Side-chain changes in a minibinder against a streptococcal TetR family protein

The target is a TetR family transcriptional regulator C-terminal domain-containing protein from Streptococcus. Its site is a mostly helical surface of aromatic and aliphatic side chains, with an adjoining loop and several charged residues.

Target sequence: MFQIELREQVTDNLEYISGYQLLQELLHYFSINKHFYIQLFKVVNQNDFSSYFQTYCQQLVIKIVKEYHSRPFDSETEYKLFINYHSQAIAGTIKQSLTLSDQDYQKQALLLIQLIKKNIEN

Starting binder, 64 residues: MIRVTREEFEEYAEEYLREKARDPNVAFLFVRYDDDGNAYLFAIYLGDDDDETDVEVPRFRLED

Here is the predicted structure of the unmutated complex.
């Protein structure tokens, strides 16, 4: 059982973290556990990891849009399409990147963050 | 910033992750260490757009 006093310190010391930082931290975590996540993505069922990861990427895009998207959307339909398009692209790109060598993964991870910045912040 | 020993952080993180692993709404749980002596503990929730816990995380500074 963990100590109550440390939990209080955690609650009092929360720090803001951006959607880009969350993505960067996740990509680092995937890189050190790469084989595990390759196997996890191979499981296909109604509650598989790919479905959870897609939902996470959707929330990540929503957060980044709230933080950085400067132009208002013309309609709710445009907004939903924008979120869906980018979340699928990001999730698919990360899934595919796990098959790369470690060196190529690191290069693509850096480029992906820059690509997302260019595509979502306008 | 929370200053703890590595042992204190690992004890907290183990209990935290065990409790969060029981929550069906938690999407990702992970620990990261950086080169500057910081440790990070992330629990990220599905389906909660503006929950403050989704946008803020604790950061730990490891001390001996």
């Amino acid at each position: 059982m963990f100590q109550i006093e440390l939990r209080e310190q955690v609650t009092d010391n929360l720090e803001y973290i951006s959607g880009y930082q969350l993505l960067q931290e996740l990509l680092h975590y995937f890189s050190i556990n790469k084989h595990f996540y390759i196997q996890l993505f191979k499981v296909v069922n109604q509650n598989d990891f790919s479905s959870y990861f897609q939902t996470y990427c959707q929330q990540l895009v929503i957060k980044i849009v709230k933080e950085y998207h400067s132009r208002p959307f013309d309609s709710e339909t445009e907004y939903k399409l924008f979120i869906n398009y980018h979340s699928q692209a990001i999730a698919g790109t990360i899934k595919q990147s796990l098959t790369l060598s470690d060196q190529d993964y690191q290069k693509q991870a850096l480029l992906l963050i820059q690509l997302i910045k260019k595509n979502i912040e306008n | 910033m929370i200053r703890v020993t590595r042992e204190e952080f690992e004890e907290y993180a183990e209990e935290y992750l065990r409790e969060k692993a029981r929550d069906p709404n938690v999407a990702f749980l992970f620990v990261r260490y950086d080169d500057d002596g910081n440790a990070y503990l992330f629990a990220i929730y599905l389906g909660d757009d503006d929950d403050e816990t989704d946008v803020e995380v604790p950061r730990f500074r490891l001390e001996d």

All structures and binding outcomes here are computed predictions, and none is measured. Each design alters the parent sequence, meaning the best binder up to that point.

Introducing I2Y into the binder lowers its predicted affinity. I2, on the first strand, rests against target Q9, V10 and N13. The variant has no reliable pose, so it is only an inference that a ring is too bulky here.

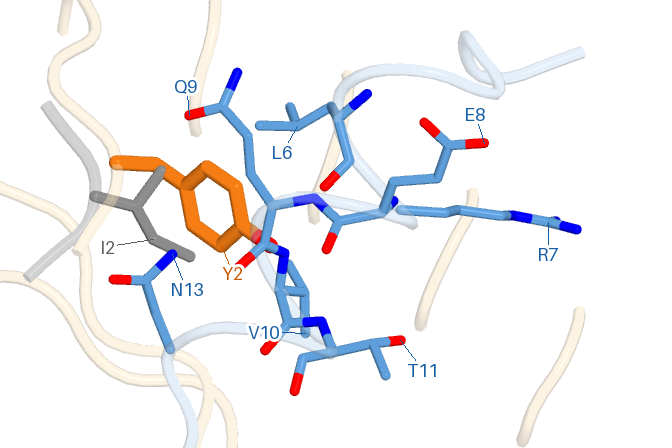
I2Y near target Q9, V10 and N13, with the old side chain gray, the new one orange and target residues blue. Each close-up shows one of several predicted models, with close polar atoms joined by dashes; the description keeps to bonds found in a majority of the models.

Y12F/R32Q pushes predicted binding downward. In the parent sequence, Y12 on the helix lies against target L6, R7 and V10, while R32 on the second strand forms a salt bridge with target E25. Losing either the hydroxyl or the charge could matter, and the modelled complex is too uncertain to tell which.

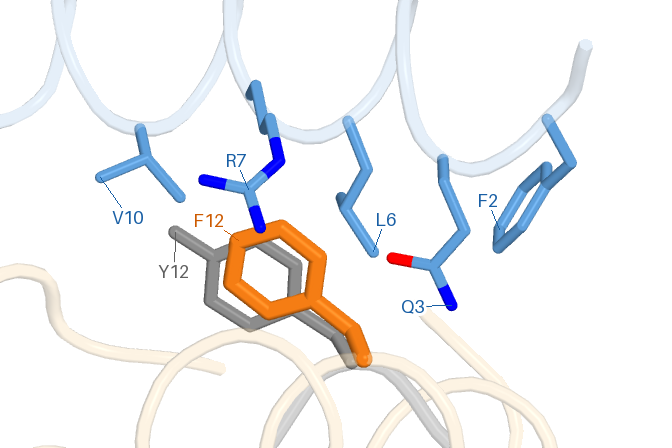
Y12F beside target L6, R7 and V10.

In models of the complex, the Y12W variant binds less favorably than the parent sequence. Its placement is uncertain, but the larger indole may fit poorly where tyrosine meets target L6, R7 and V10.

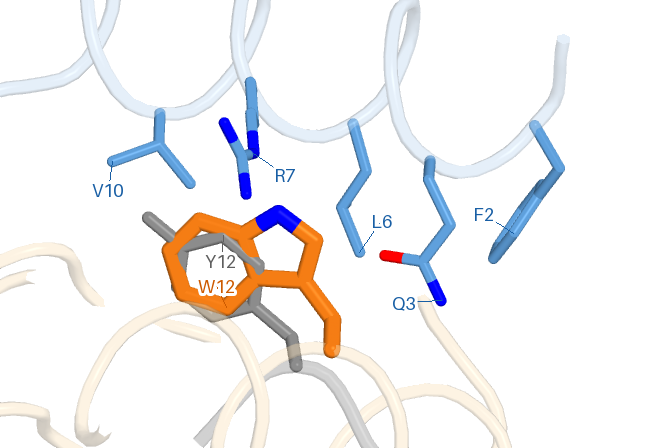
Y12W with target L6, R7 and V10.

Relative to the parent sequence, D49N strengthens the predicted association. This binder loop position makes no lasting target contact with either side chain. Nearby, binder E52 gains contact with target K63 and binder T53 with target Y56, while binder V55 loses its backbone hydrogen bond to target I17 and binder E56 leaves target E15. Removing a charge from this acidic loop may let it settle differently. D49N is carried forward.

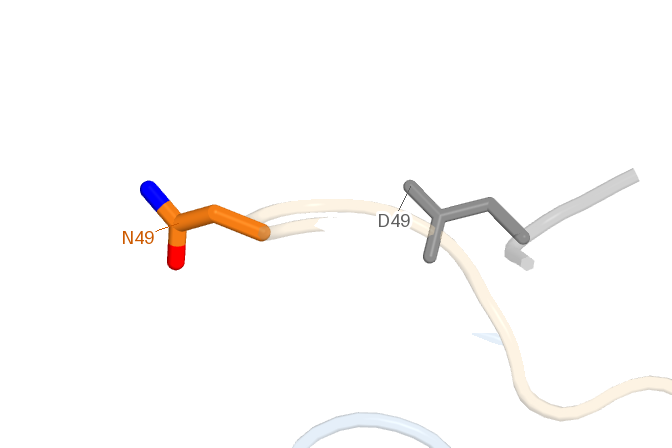
D49N, with no target residue close enough to draw.

Introducing F28Y/F60L sharply lowers predicted affinity. Binder F28, on the second strand, sits among target L26, F30, F49, F53 and Y56, and binder F60, on the fourth, covers target V10. Burying a hydroxyl in that hydrophobic cluster could be costly, but no dependable pose emerges, and the smaller leucine may also contribute.

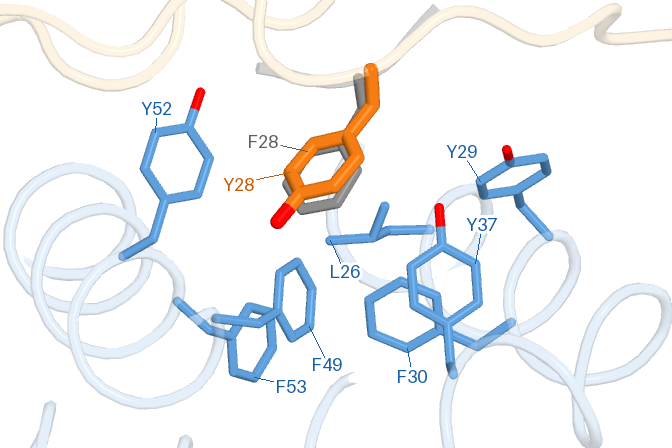
F28Y among target L26, F30, F49 and F53.

L46F moves predicted binding downward. L46, in the loop after the binder's third strand, fits against target Y52, T55, Y56 and Q59. A rigid ring may suit this spot less well than leucine, although the new contacts cannot be established.

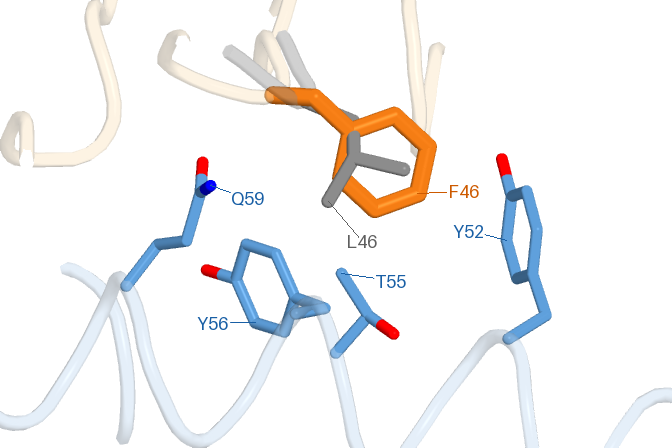
L46F beside target Y52, T55, Y56 and Q59.

When modelled with the target, the V57H variant binds far less favorably than the parent sequence. V57, on the fourth strand, pairs backbone to backbone with target E15 and leans on target I17. Beta-branched valine favors an extended strand, so histidine may disturb both pairing and packing. There is no trustworthy pose to confirm this.

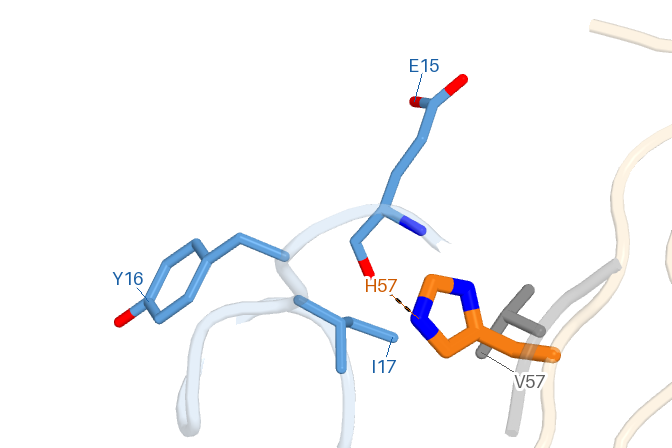
V57H next to target E15, Y16 and I17.

Relative to the parent sequence, I44W/L46R greatly weakens the computed association. Binder I44, on the third strand, touches target L22 and Y56, next to the patch that binder L46 covers. The variant cannot be placed with confidence. Added bulk and a charge on a largely hydrophobic surface are both plausible causes.

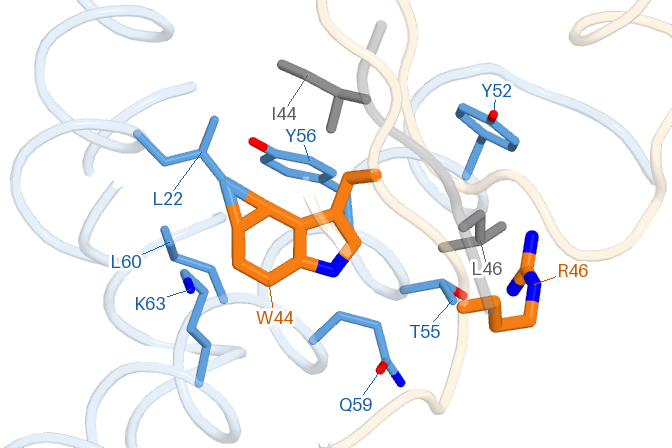
I44W/L46R with target L22, Y52, T55, Y56 and Q59.

Introducing R18E/P58V greatly raises predicted affinity. Position 18, on the binder helix, has no persistent target contact before or after. On the fourth strand, V58 keeps proline's contact with target V10 and gives up target L14, so the contacts do not explain the gain. Valine may regularize the strand by restoring a backbone NH, and the charge reversal may act indirectly, but neither is tested alone. Both join the parent sequence.

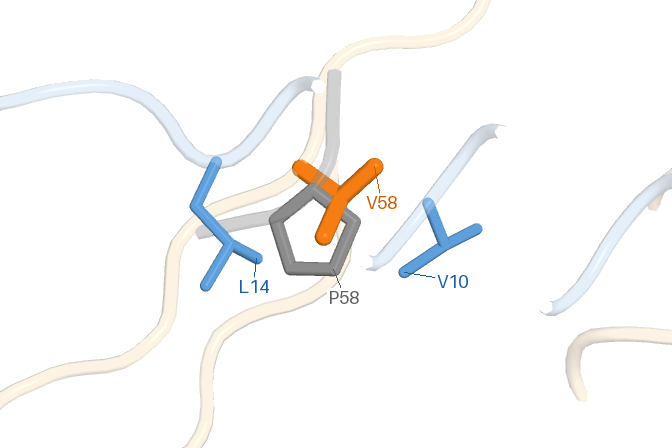
P58V beside target V10 and L14.

R32W/D51E pushes predicted binding steeply downward. Binder R32 lies against target E25 and H28 and pairs its charge with E25, whereas binder D51, in the loop, only grazes target Q59 and I62. The new pose is unresolved, but tryptophan cannot form the salt bridge, which makes it the likelier cause.

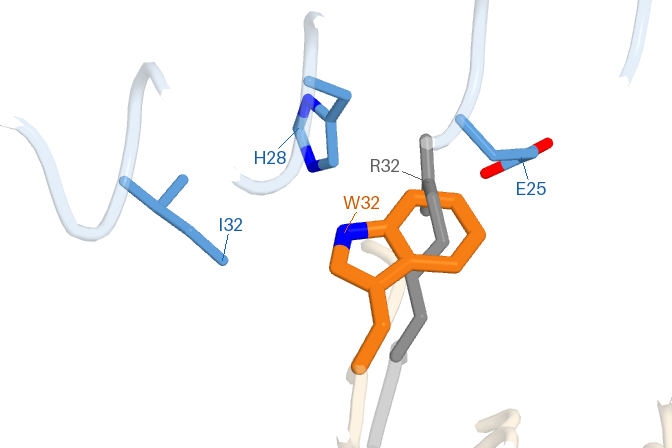
R32W near target E25, H28 and I32.

In the modelled complex, the T53L variant binds less favorably than the parent sequence. Both side chains at this loop position contact target Y56, Q59 and L60, and the backbone hydrogen bond to Q59 persists. Leucine trades target K63 for L22, while binder F28 gains target Y37 and binder L46 loses target Q59. The longer side chain may shift the loop enough to outweigh the new hydrophobic contacts.

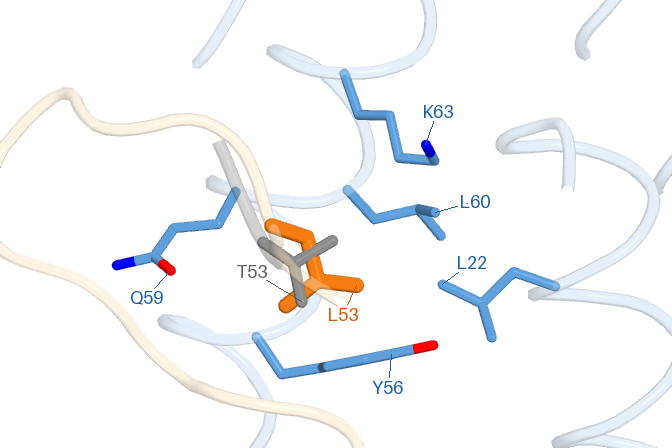
T53L among target L22, Y56, Q59, L60 and K63.

Compared with the parent sequence, I44W/D51V greatly weakens the predicted association. W44 keeps target L22 and Y56 and extends to E25 and L26, while binder position 51 stays at the margin. Binder F42 loses target I17, and binder F28 gains target Y29. Both designs containing I44W fare badly, which suggests that the indole crowds its neighbors, though neither isolates it.

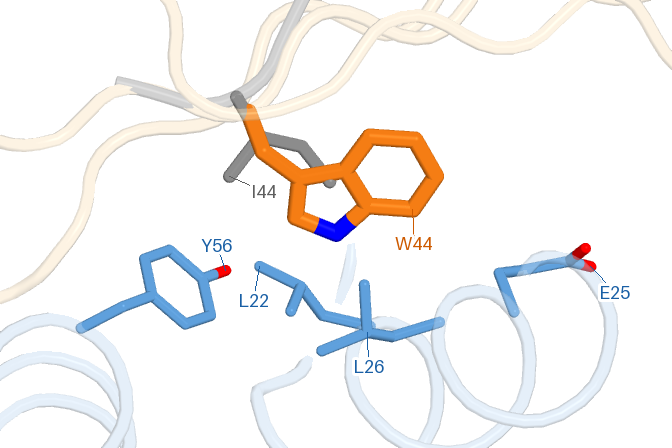
I44W against target L22, E25, L26 and Y56.

Introducing D51E alone raises predicted affinity. Like aspartate, glutamate only brushes target Q59 and I62, and the contact gained is elsewhere, between binder F28 and target Y37. The local contacts therefore offer no clear explanation. The result does point to R32W as the harmful part of R32W/D51E. D51E is carried forward.

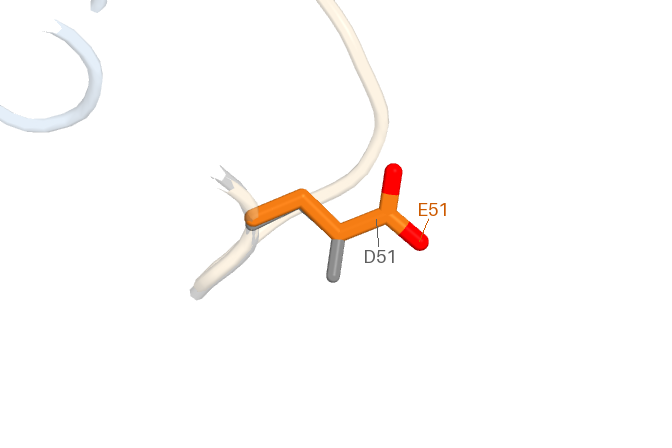
D51E, with no target residue within drawing range.

E52D sends predicted binding downward. E52, in the binder loop, lies along target I62 and K63 and forms a salt bridge with target K66. Aspartate retains all of this and also packs against K66, so no lost contact accounts for the decline. Its shorter reach may make the same interactions more strained.

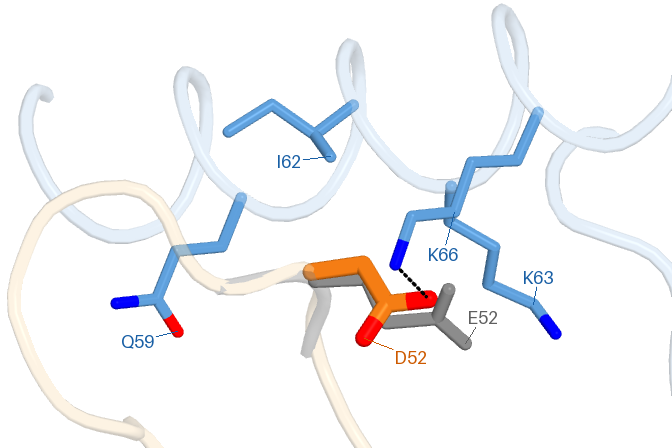
E52D beside target I62, K63 and K66.

Modelled on the target, the V58M variant binds far less favorably than the parent sequence. Methionine keeps target V10 and adds L14, and binder V57 gains packing against target E15, so the contacts alone do not account for the drop. Proline also reaches target L14, and both belong to lower-ranked designs than valine does. A compact, strand-favoring residue may matter more here than reach.

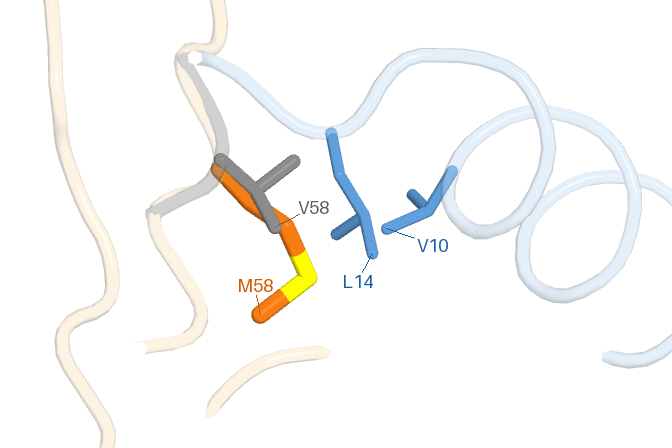
V58M with target V10 and L14.

Relative to the parent sequence, E52T greatly weakens the modelled association. Threonine loses the salt bridge to target K66 and the packing against I62 and K63. Binder L46 and D48 also let go of target Q59, and binder T53 of target Y56. A new backbone hydrogen bond from binder D50 to target K66 apparently cannot compensate. Together with E52D, this suggests that both charge and length help hold the loop in place.

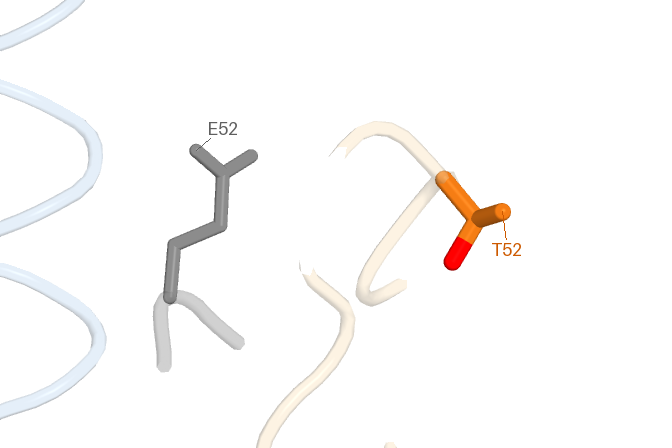
E52T, with no target residue near enough to show.

Introducing R32N/L46Y sharply lowers predicted affinity. N32 hydrogen-bonds to target E25 and touches H28 and Y29, but the salt bridge is gone. Y46 retains only target T55, giving up Y52, Y56 and Q59. Binder A27, F28 and D48 lose target Y52, Y37 and Q59, respectively, although binder F30 gains target L26. Either change could be responsible, since both positions also fare poorly with other replacements.

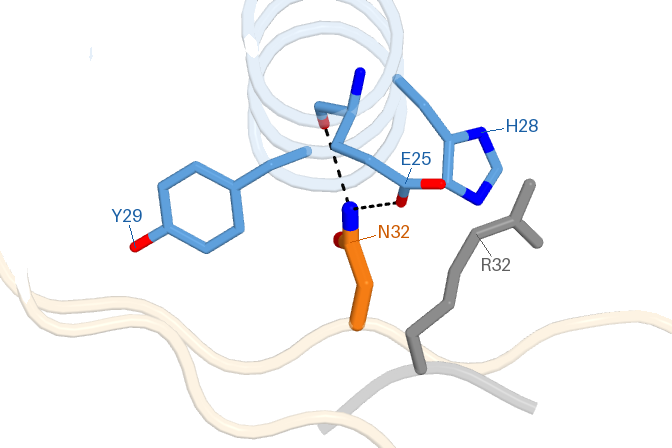
R32N near target E25, H28 and Y29.

Basically, E15Y in the binder leaves predicted binding about where it is. The glutamate, on the binder helix, scarcely reaches target Q3, whereas tyrosine lies against target Q3 and R7 and hydrogen-bonds to R7. These peripheral contacts may only repay the cost of displacing water and ordering side chains. The change is not kept.

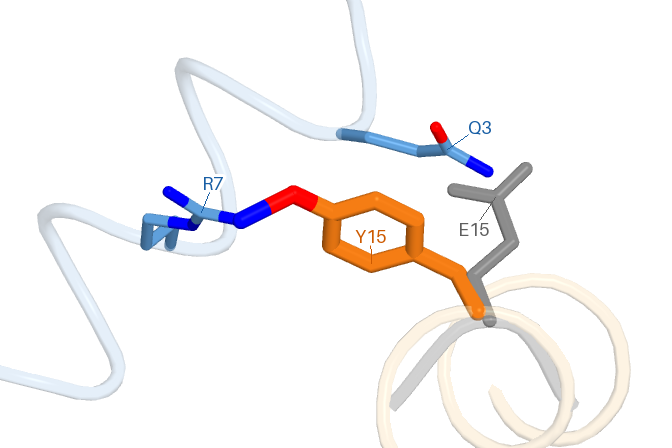
Binder E15Y beside target Q3 and R7.

The best design overall carries R18E/D49N/D51E/P58V. It is predicted to bind far better than the starting binder, and its interface is modelled with confidence.

Final sequence: MIRVTREEFEEYAEEYLEEKARDPNVAFLFVRYDDDGNAYLFAIYLGDNDEETDVEVVRFRLED

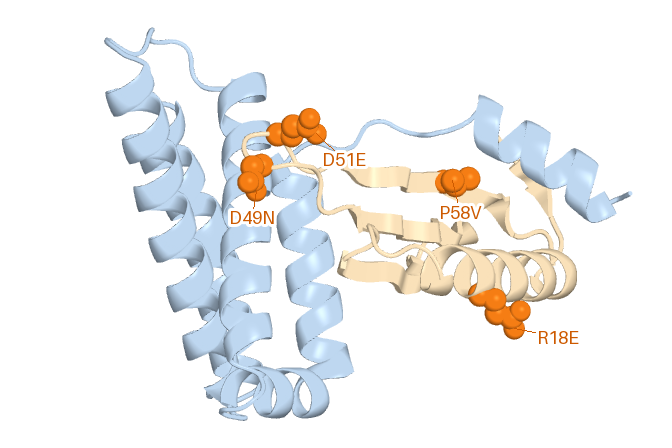
The whole final complex, with the target pale blue, the binder pale orange and side chains that differ from the start as orange spheres.

Against this target, the predictions favor a closely fitted hydrophobic center. Binder F28 occupies the cluster of target L26, F30, Y37, F49, F53 and Y56, with aliphatic I44 and L46 from the binder around target Y56. Binder I2 and Y12 cover the helix bearing target V10. On the fourth strand, valine is favored at 57, whose backbone pairs with target E15, and at 58.

Around that center, the predictions favor arginine at binder position 32 for target E25, glutamate at 52 for target K66, and threonine at 53. They also prefer N49 and E51 in the binder loop, although these make little or no direct contact. They disfavor larger side chains at binder positions 2, 12, 46, 53, 57 and 58, and probably 44, as well as shortening or neutralizing the salt-bridging residues. Extra contacts alone are a poor guide to better predicted binding.